# A minibinder against Clostridiaceae polyribonucleotide nucleotidyltransferase

The starting design was an 84-residue minibinder that laid its fourth and fifth helices against polyribonucleotide nucleotidyltransferase from a Clostridiaceae bacterium.

Target sequence: MINKIIADTGVKIDIDDDGRVAIATPDDEAAAKARKIIEGIAKDVEAGAVYQGRVVRVMSNLGAFVELLPGKDGLLHISKLSNERVDKVEDVLNVGDEVEVKVQEIDSQGRVNLIRNDIVYERKAFSPRPQGDSSSSSHAGGRPPRRDGRN

Starting binder: MSILDYFFDLLKKNPEAREKFEEIVKKNPELREIMEELKEEPTDDPDYVLDFFSKLALEAREKGDTKKYWIVVDLYIIFEEALQ

The predicted pose of the binder on its target:
């Protein structure tokens, strides 16, 4: 990646151990161009963010890799392609297709799991509690009464 | 012949796939559990193997087992590429 940027812009690029990037060139226009390209590469995928992605690889029984940012993709598993059963990924998505996706999680190795942002998955529809007070720290006052046994 | 036997037979014939598999083994002690599951499934059908990996990945994702999920995803890809 960095070598391609150097070839495209003609600038010197150095990355230190902290990940800081130094651009050395006497040409202000080349420096600005290189900085824009590096900023695009330096962007990272954020959990919970929505992207208009492009399908770059299809694995018929497994899912699709979707490019979110240049050189950064995530996996949209076949189970997340539709609320209906999908036998083959190609029945729904093909390489080159654009799909609106949301980053569900990023693992400790930076691997990205995606879901579709343009559908509502039935799997999130477990029975809500009548009093939705779990894990909320913004609720500093008293708790509303619970009616768990009401039905 | 099990899925594991089939997989290892492909790895013997595919040095690049074997190298990728060895990297997974080095990084992931959880692979031992997965290999035991692969020993229990008889097949000589590559589509069955790919479907089995897909089912394992789905199961791991539903349980929240992210490490197993990605290991199985890698195994799917290695197997598929080794089939040529």
């Amino acid at each position: 990646m960095i070598n391609k940027i150097i070839a495209d812009t003609g600038v010197k690029i150095d990355i230190d151990d902290d990940g800081r990037v130094a651009i050395a060139t006497p040409d202000d226009e080349a420096a600005a161009k290189a900085r824009k390209i590096i900023e695009g590469i330096a962007k990272d995928v954020e959990a919970g963010a929505v992207y208009q992605g492009r399908v770059v690889r299809v694995m018929s029984n497994l899912g699709a890799f979707v490019e979110l940012l240049p050189g950064k993709d995530g996996l949209l598993h076949i189970s997340k392609l539709s609320n209906e059963r999908v036998d083959k990924v190609e029945d729904v998505l093909n390489v080159g297709d654009e799909v609106e996706v949301k980053v569900q999680e990023i693992d400790s190795q930076g691997r990205v799991n995606l879901i579709r942002n343009d559908i509502v998955y039935e799997r999130k529809a477990f029975s809500p509690r009548p009093q939705g007070d779990s894990s909320s720290s913004s609720h500093a006052g008293g708790r509303p009464p619970r009616r768990d046994g009401r039905n | 012949m099990s899925i594991l036997d089939y997989f290892f037979d492909l790895l013997k014939k595919n040095p690049e796939a074997r190298e990728k598999f060895e990297e997974i083994v080095k990084k992931n002690p959880e692979l031992r559990e997965i290999m035991e599951e692969l020993k229990e499934e008889p097949t000589d059908d590559p589509d069955y193997v790919l479907d089995f990996f897909s089912k394992l990945a789905l199961e791991a994702r539903e349980k929240g087992d992210t490490k197993k999920y990605w290991i199985v995803v890698d195994l799917y890809i290695i197997f598929e590429e080794a089939l040529q």

Helix 5 covered the target's strand residues M59, L62, F65 and L75, while helix 4 ran from the target's N61 loop past H77 to Q104. All structures and binding changes here were computed by a model, not measured. Each candidate was compared with the parent sequence, meaning the best design at that point.

## The contact faces of helices 4 and 5

The first candidate, D51→S/D74→Y, replaced aspartates that grazed target N61 and R111, respectively. In this variant, predicted binding was far weaker than in the parent sequence. The binder could not be placed reliably, leaving no contacts to explain the loss.

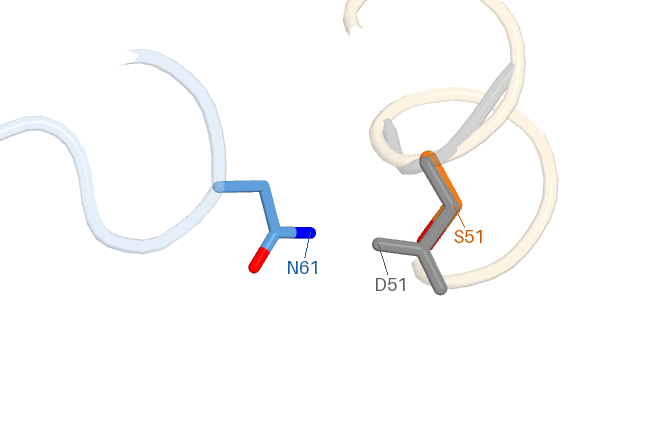
D51→S near target N61, laid onto the parent's pose, with the old side chain gray, the new one orange and target residues blue. Each close-up shows one of several predicted models, with close polar atoms joined by dashes; some don't hold up in repeat predictions, and the text doesn't count them.

In S54→R/L58→F/R61→Y, the original serine had hydrogen-bonded to the backbone of target N61, the leucine had rested on target H77 and S79, and the arginine had reached target Q104, N113 and L114. The result was modelled as a looser binder. R54 lay against target N61 without the backbone bond, F58 met target H77 and F126, and Y61 kept a bond to target Q104 while touching H77 and K80. Binder Y69 and W70 lost their respective contacts with target N113 and V112, so the new side chains may have unsettled the neighbouring helix.

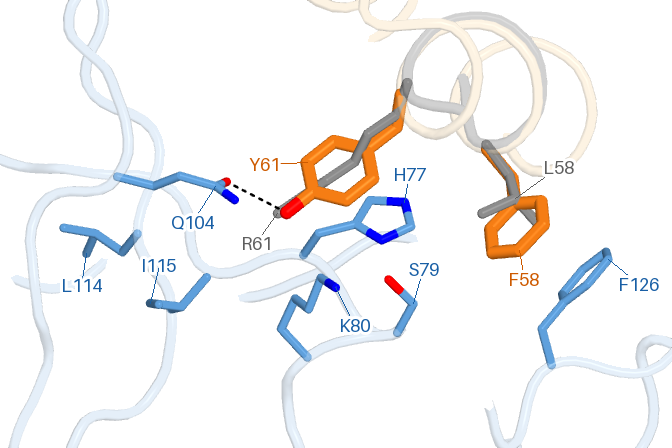
R61→Y and L58→F near target H77, K80, Q104 and F126, with the old binder laid onto the new pose.

L50→Y/E80→W put aromatic rings where the leucine had brushed target N61 and the glutamate had brushed target R57 and M59. A large impairment of computed binding followed. No dependable pose emerged, and neither ring could be singled out.

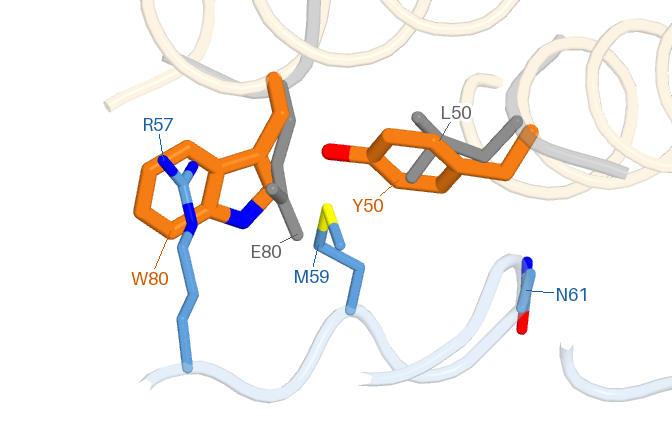
E80→W and L50→Y, laid onto the parent's pose beside target R57, M59 and N61.

A57→L/R61→H/E80→Y changed an alanine just touching target L62, the arginine bonded to target Q104 and L114, and the glutamate near target R57 and M59. Carrying these mutations, the binder was predicted to bind far worse. Its placement was too uncertain to show why.

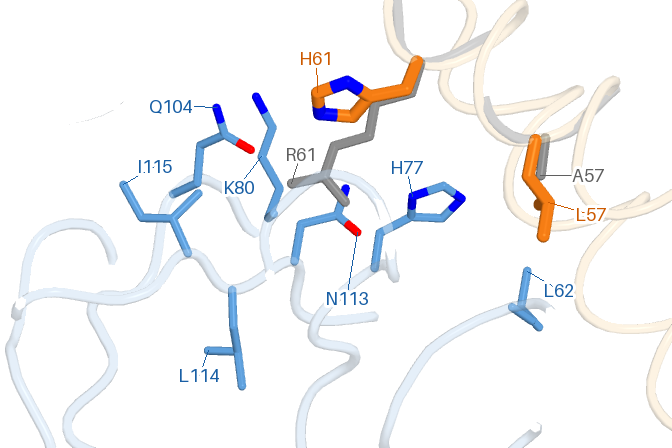
R61→H and A57→L, laid onto the parent's pose among target L62, H77, Q104 and N113.

R61→F/V73→F/D74→E altered that same arginine, a valine seated on target L62 and L75, and the aspartate near target R111. The modelled association was far weaker, with no settled pose. A phenyl ring may have been too large for the valine's seat, but that was not tested alone. The starting design remained the parent sequence.

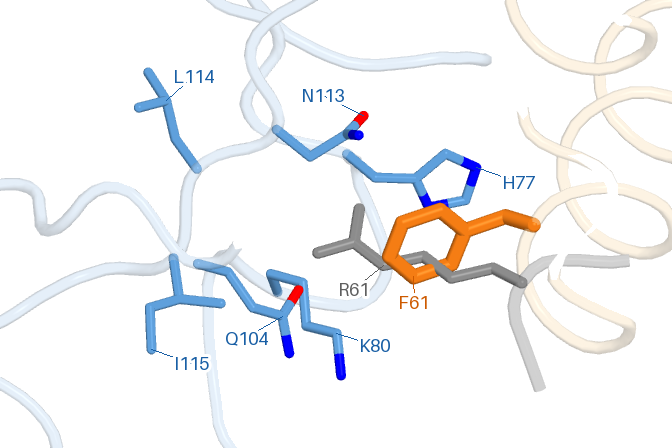
R61→F with target H77, K80, Q104 and N113.

## Around the target's N61 loop and H77

E40→R/D47→E/D51→R changed a helix 3 residue with no lasting target contact and two aspartates at the fringe of target N61. This candidate was predicted to be a tighter binder and became the parent sequence. E47 hydrogen-bonded to target N61 and formed a salt bridge with target K88, plausibly because glutamate reaches one methylene farther than aspartate. R40 still had no steady partner. The gain came even though R51 brought a like charge near target K88 and binder Y69 lost its packing against target N113.

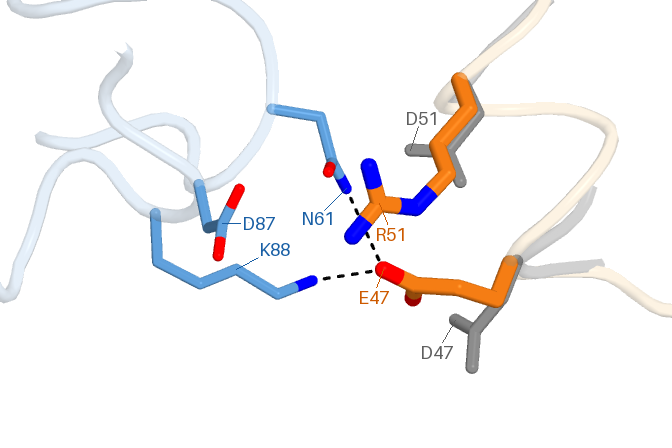
D51→R and D47→E with target N61, D87 and K88.

The binder was next changed by P42→Y/A57→S, at a loop proline without a steady target contact and the alanine skimming target L62. Computed binding was greatly enhanced, and both mutations were carried forward. S57 hydrogen-bonded to target H77, while target N113 gained a hydrogen bond from binder R61 and packing from binder Y69. A small hydroxyl seemed well suited to meeting the histidine without crowding it. Y42 made no consistent contact, though an indirect contribution remained possible.

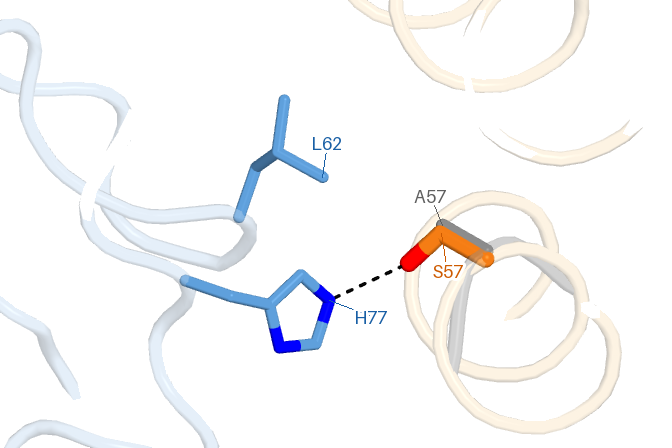
A57→S with target L62 and H77.

L50→V/E62→Q shortened the leucine beside target N61 and neutralized a glutamate with no regular target partner. In this variant, binding was expected to be far weaker than in the parent sequence. V50 still only grazed the target, and Q62 stayed unengaged. Binder E47 lost its bond to target N61, and binder E80 lost a salt bridge that the parent made with target R57. Those losses may have outweighed new contacts from binder R61 to target H77 and binder T66 to target E105.

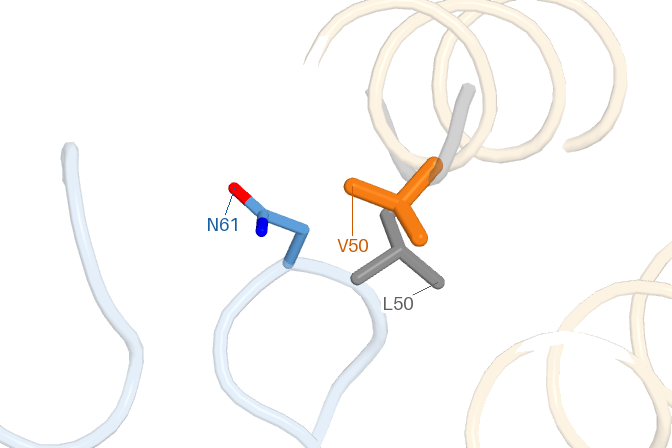
L50→V beside target N61.

S57→G/D74→W removed the hydroxyl bonded to target H77 and an aspartate that by now formed a salt bridge with target R111. The resulting binder was computed to be far looser and had no trustworthy pose. Giving up both polar interactions was a plausible cause, as was glycine's tendency to destabilize helices.

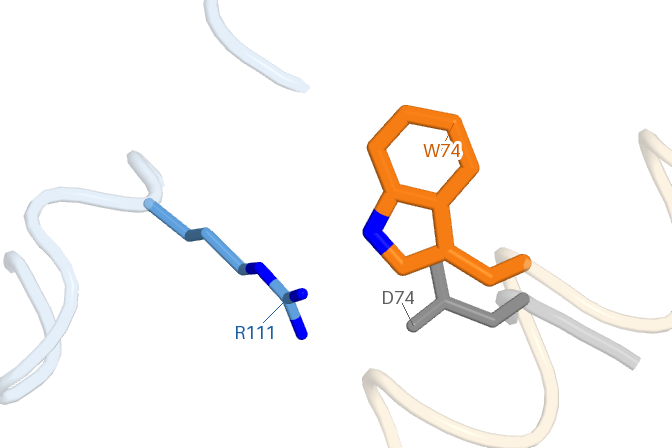
D74→W beside target R111.

## The target's strands and their borders

R61→K/Y76→E/E81→A involved three well-connected residues. The arginine had bonded to target Q104 and N113 beside K80. The tyrosine had covered target M59, N61 and L62 and bonded to the N61 backbone, and the glutamate had paired with target R57. What followed was a large drop in predicted binding. The pose shifted: K61 engaged target Q104 and E105, but E76 kept only target L62, and A81 had no stable contact. Losing both a broad aromatic surface and a charge pair probably cost more than the lysine's salt bridge returned.

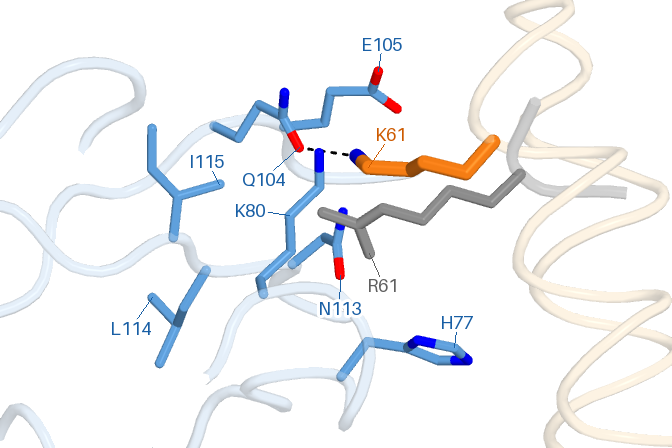
R61→K with target K80, Q104, E105 and N113.

Y69→F/E81→D trimmed a tyrosine that lay on target L75, H77 and N113, hydrogen-bonding to the last, and shortened the glutamate paired with target R57. With these mutations, the binder was predicted to bind about like the parent sequence, which was retained. F69 preserved the packing, D81 preserved the salt bridge, and binder T66 gained a bond to target E105. The ring apparently mattered more than its hydroxyl.

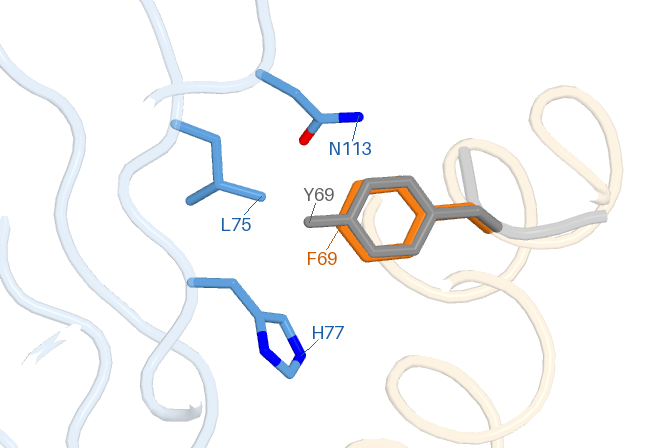
Y69→F with target L75, H77 and N113.

S54→K/L58→V replaced the serine bonded to the backbone of target N61 and the leucine resting on target H77. The modelled interaction was weaker than in the parent sequence. K54 lay against target N61 and I78 without the hydrogen bond, and the shorter V58 scarcely reached the histidine. Either loss could have accounted for the decline.

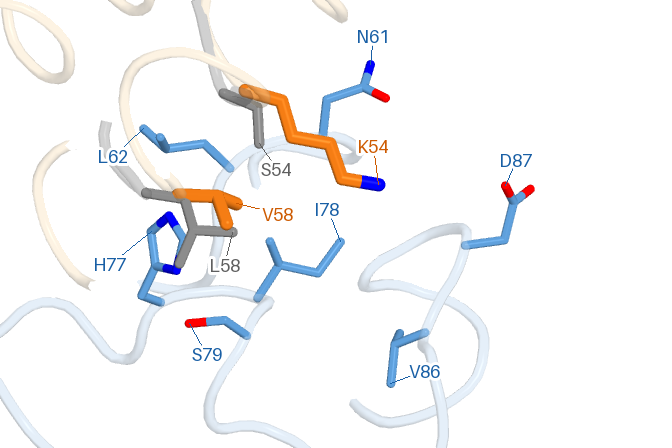
S54→K and L58→V with target N61, H77, I78 and S79.

R61→L/Y69→F exchanged the arginine bonded to target Q104 and N113, close to the positive K80, and the tyrosine on target L75, H77 and N113. The result was a tighter binder in the prediction, and it became the parent sequence. L61 settled against target H77, F69 kept the ring's contacts, and binder T66 bonded to target E105. Leucine may have relieved charge repulsion while adding compact packing. The earlier neutral candidate containing Y69→F also pointed toward the leucine, although neither mutation was tested alone.

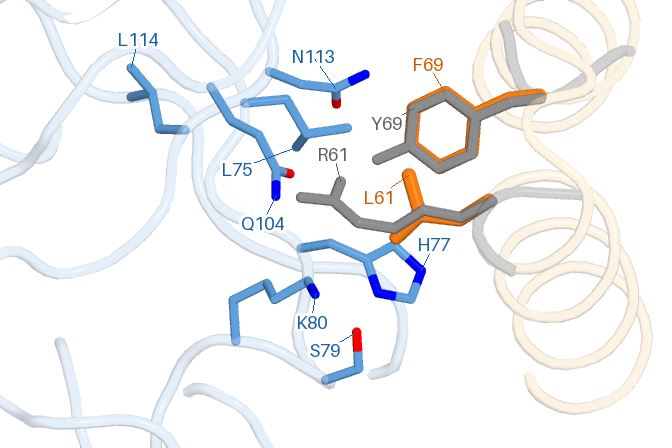
R61→L and Y69→F with target L75, H77, K80, Q104 and N113.

## From the target's N61 loop across to N113

L50→I/S54→T changed the leucine grazing target N61 and the serine that both touched that residue and bonded to its backbone. Predicted binding was severely impaired. T54 kept the hydrogen bond and I50 packed against the asparagine, but binder E47 lost its links to target N61 and K88. Both new side chains branch close to the backbone, which may have disturbed the seating of this stretch of helix.

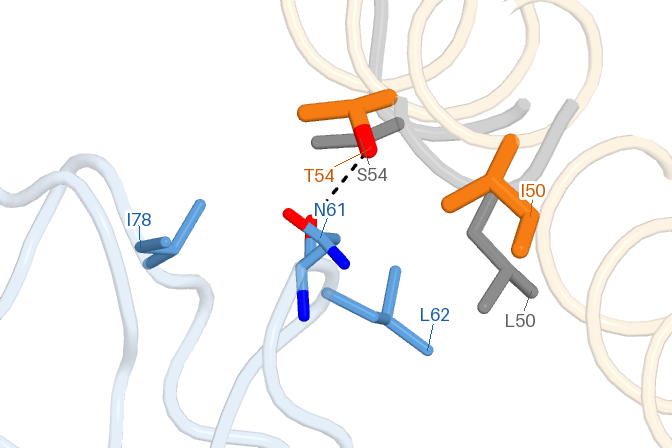
S54→T and L50→I with target N61, L62 and I78.

S57→E/D74→E/Y76→R altered the serine bonded to target H77, the aspartate paired with target R111, and the tyrosine spanning target M59, N61 and L62. Carrying all three, the binder was expected to bind far worse. Both glutamates kept those partners, and R76 retained target L62 and the N61 backbone bond, though not M59. The pose shifted, however, and binder E47 again lost target N61 and K88. Preserving local bonds with longer side chains may have required moving the whole binder.

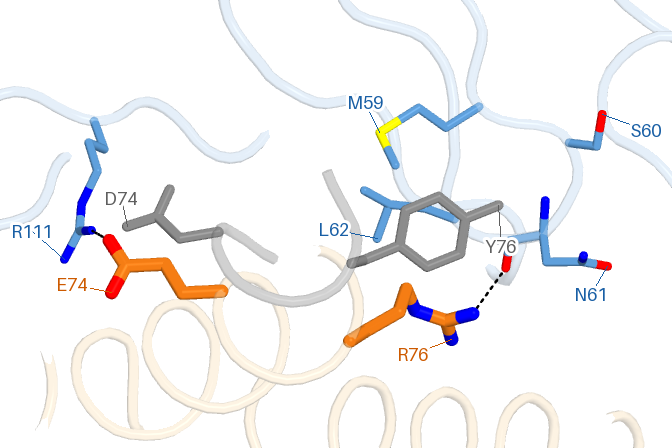
Y76→R and D74→E with target M59, N61, L62 and R111.

L50→F/R51→K/F69→Y changed the leucine at the edge of target N61, the arginine near target K88, and the ring on target L75, H77 and N113. In this variant, computed binding was about as strong as in the parent sequence, so the mutations were not kept. F50 packed against target N61, K51 only brushed it, and Y69 lay on target L75 and H77 without engaging N113. Small gains and losses may have cancelled.

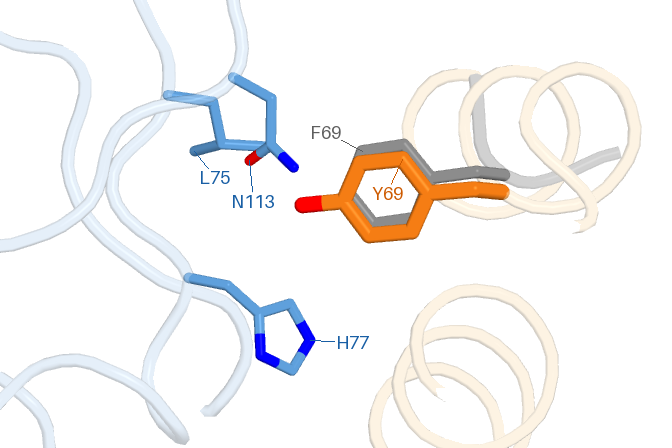
F69→Y with target L75, H77 and N113.

## The whole interface

The best design carried E40→R/P42→Y/D47→E/D51→R/A57→S/R61→L/Y69→F. It was predicted to bind far better than the starting design, through a confidently modelled interface.

Final binder: MSILDYFFDLLKKNPEAREKFEEIVKKNPELREIMEELKREYTDDPEYVLRFFSKLSLEALEKGDTKKFWIVVDLYIIFEEALQ

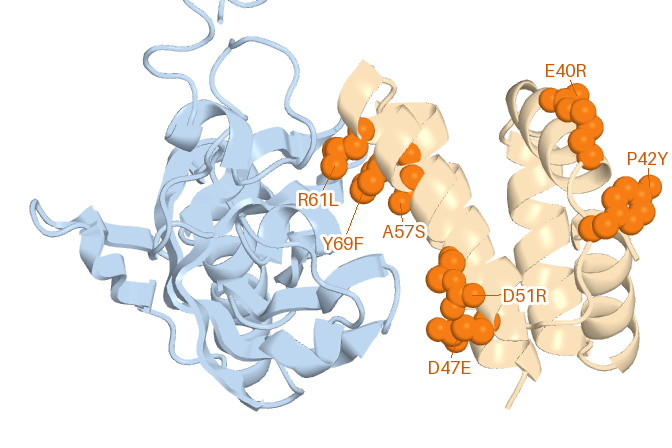
The whole final complex, with the target pale blue, the binder pale orange and side chains that differ from the start as orange spheres.

The predictions favored a hydrophobic face on helix 5, with an aromatic ring at binder position 69, together with W70, V73, Y76 and I77, covering the target's strands around M59, L62, F65 and L75. Around that face, binder acids met target bases: E47 with K88, D74 with R111, and E80 and E81 with R57. On helix 4, they favored serines at 54 and 57, bonding to the target's N61 backbone and H77, and leucines at 58 and 61 against that histidine.

Because every candidate combined mutations, the warnings applied to combinations more firmly than to single residues. The predictions disfavored candidates that enlarged either serine, put glycine at binder position 57, placed valine or isoleucine at 50, introduced aromatic bulk at 61, 73, 74 or 80, or traded binder Y76 for a charged residue.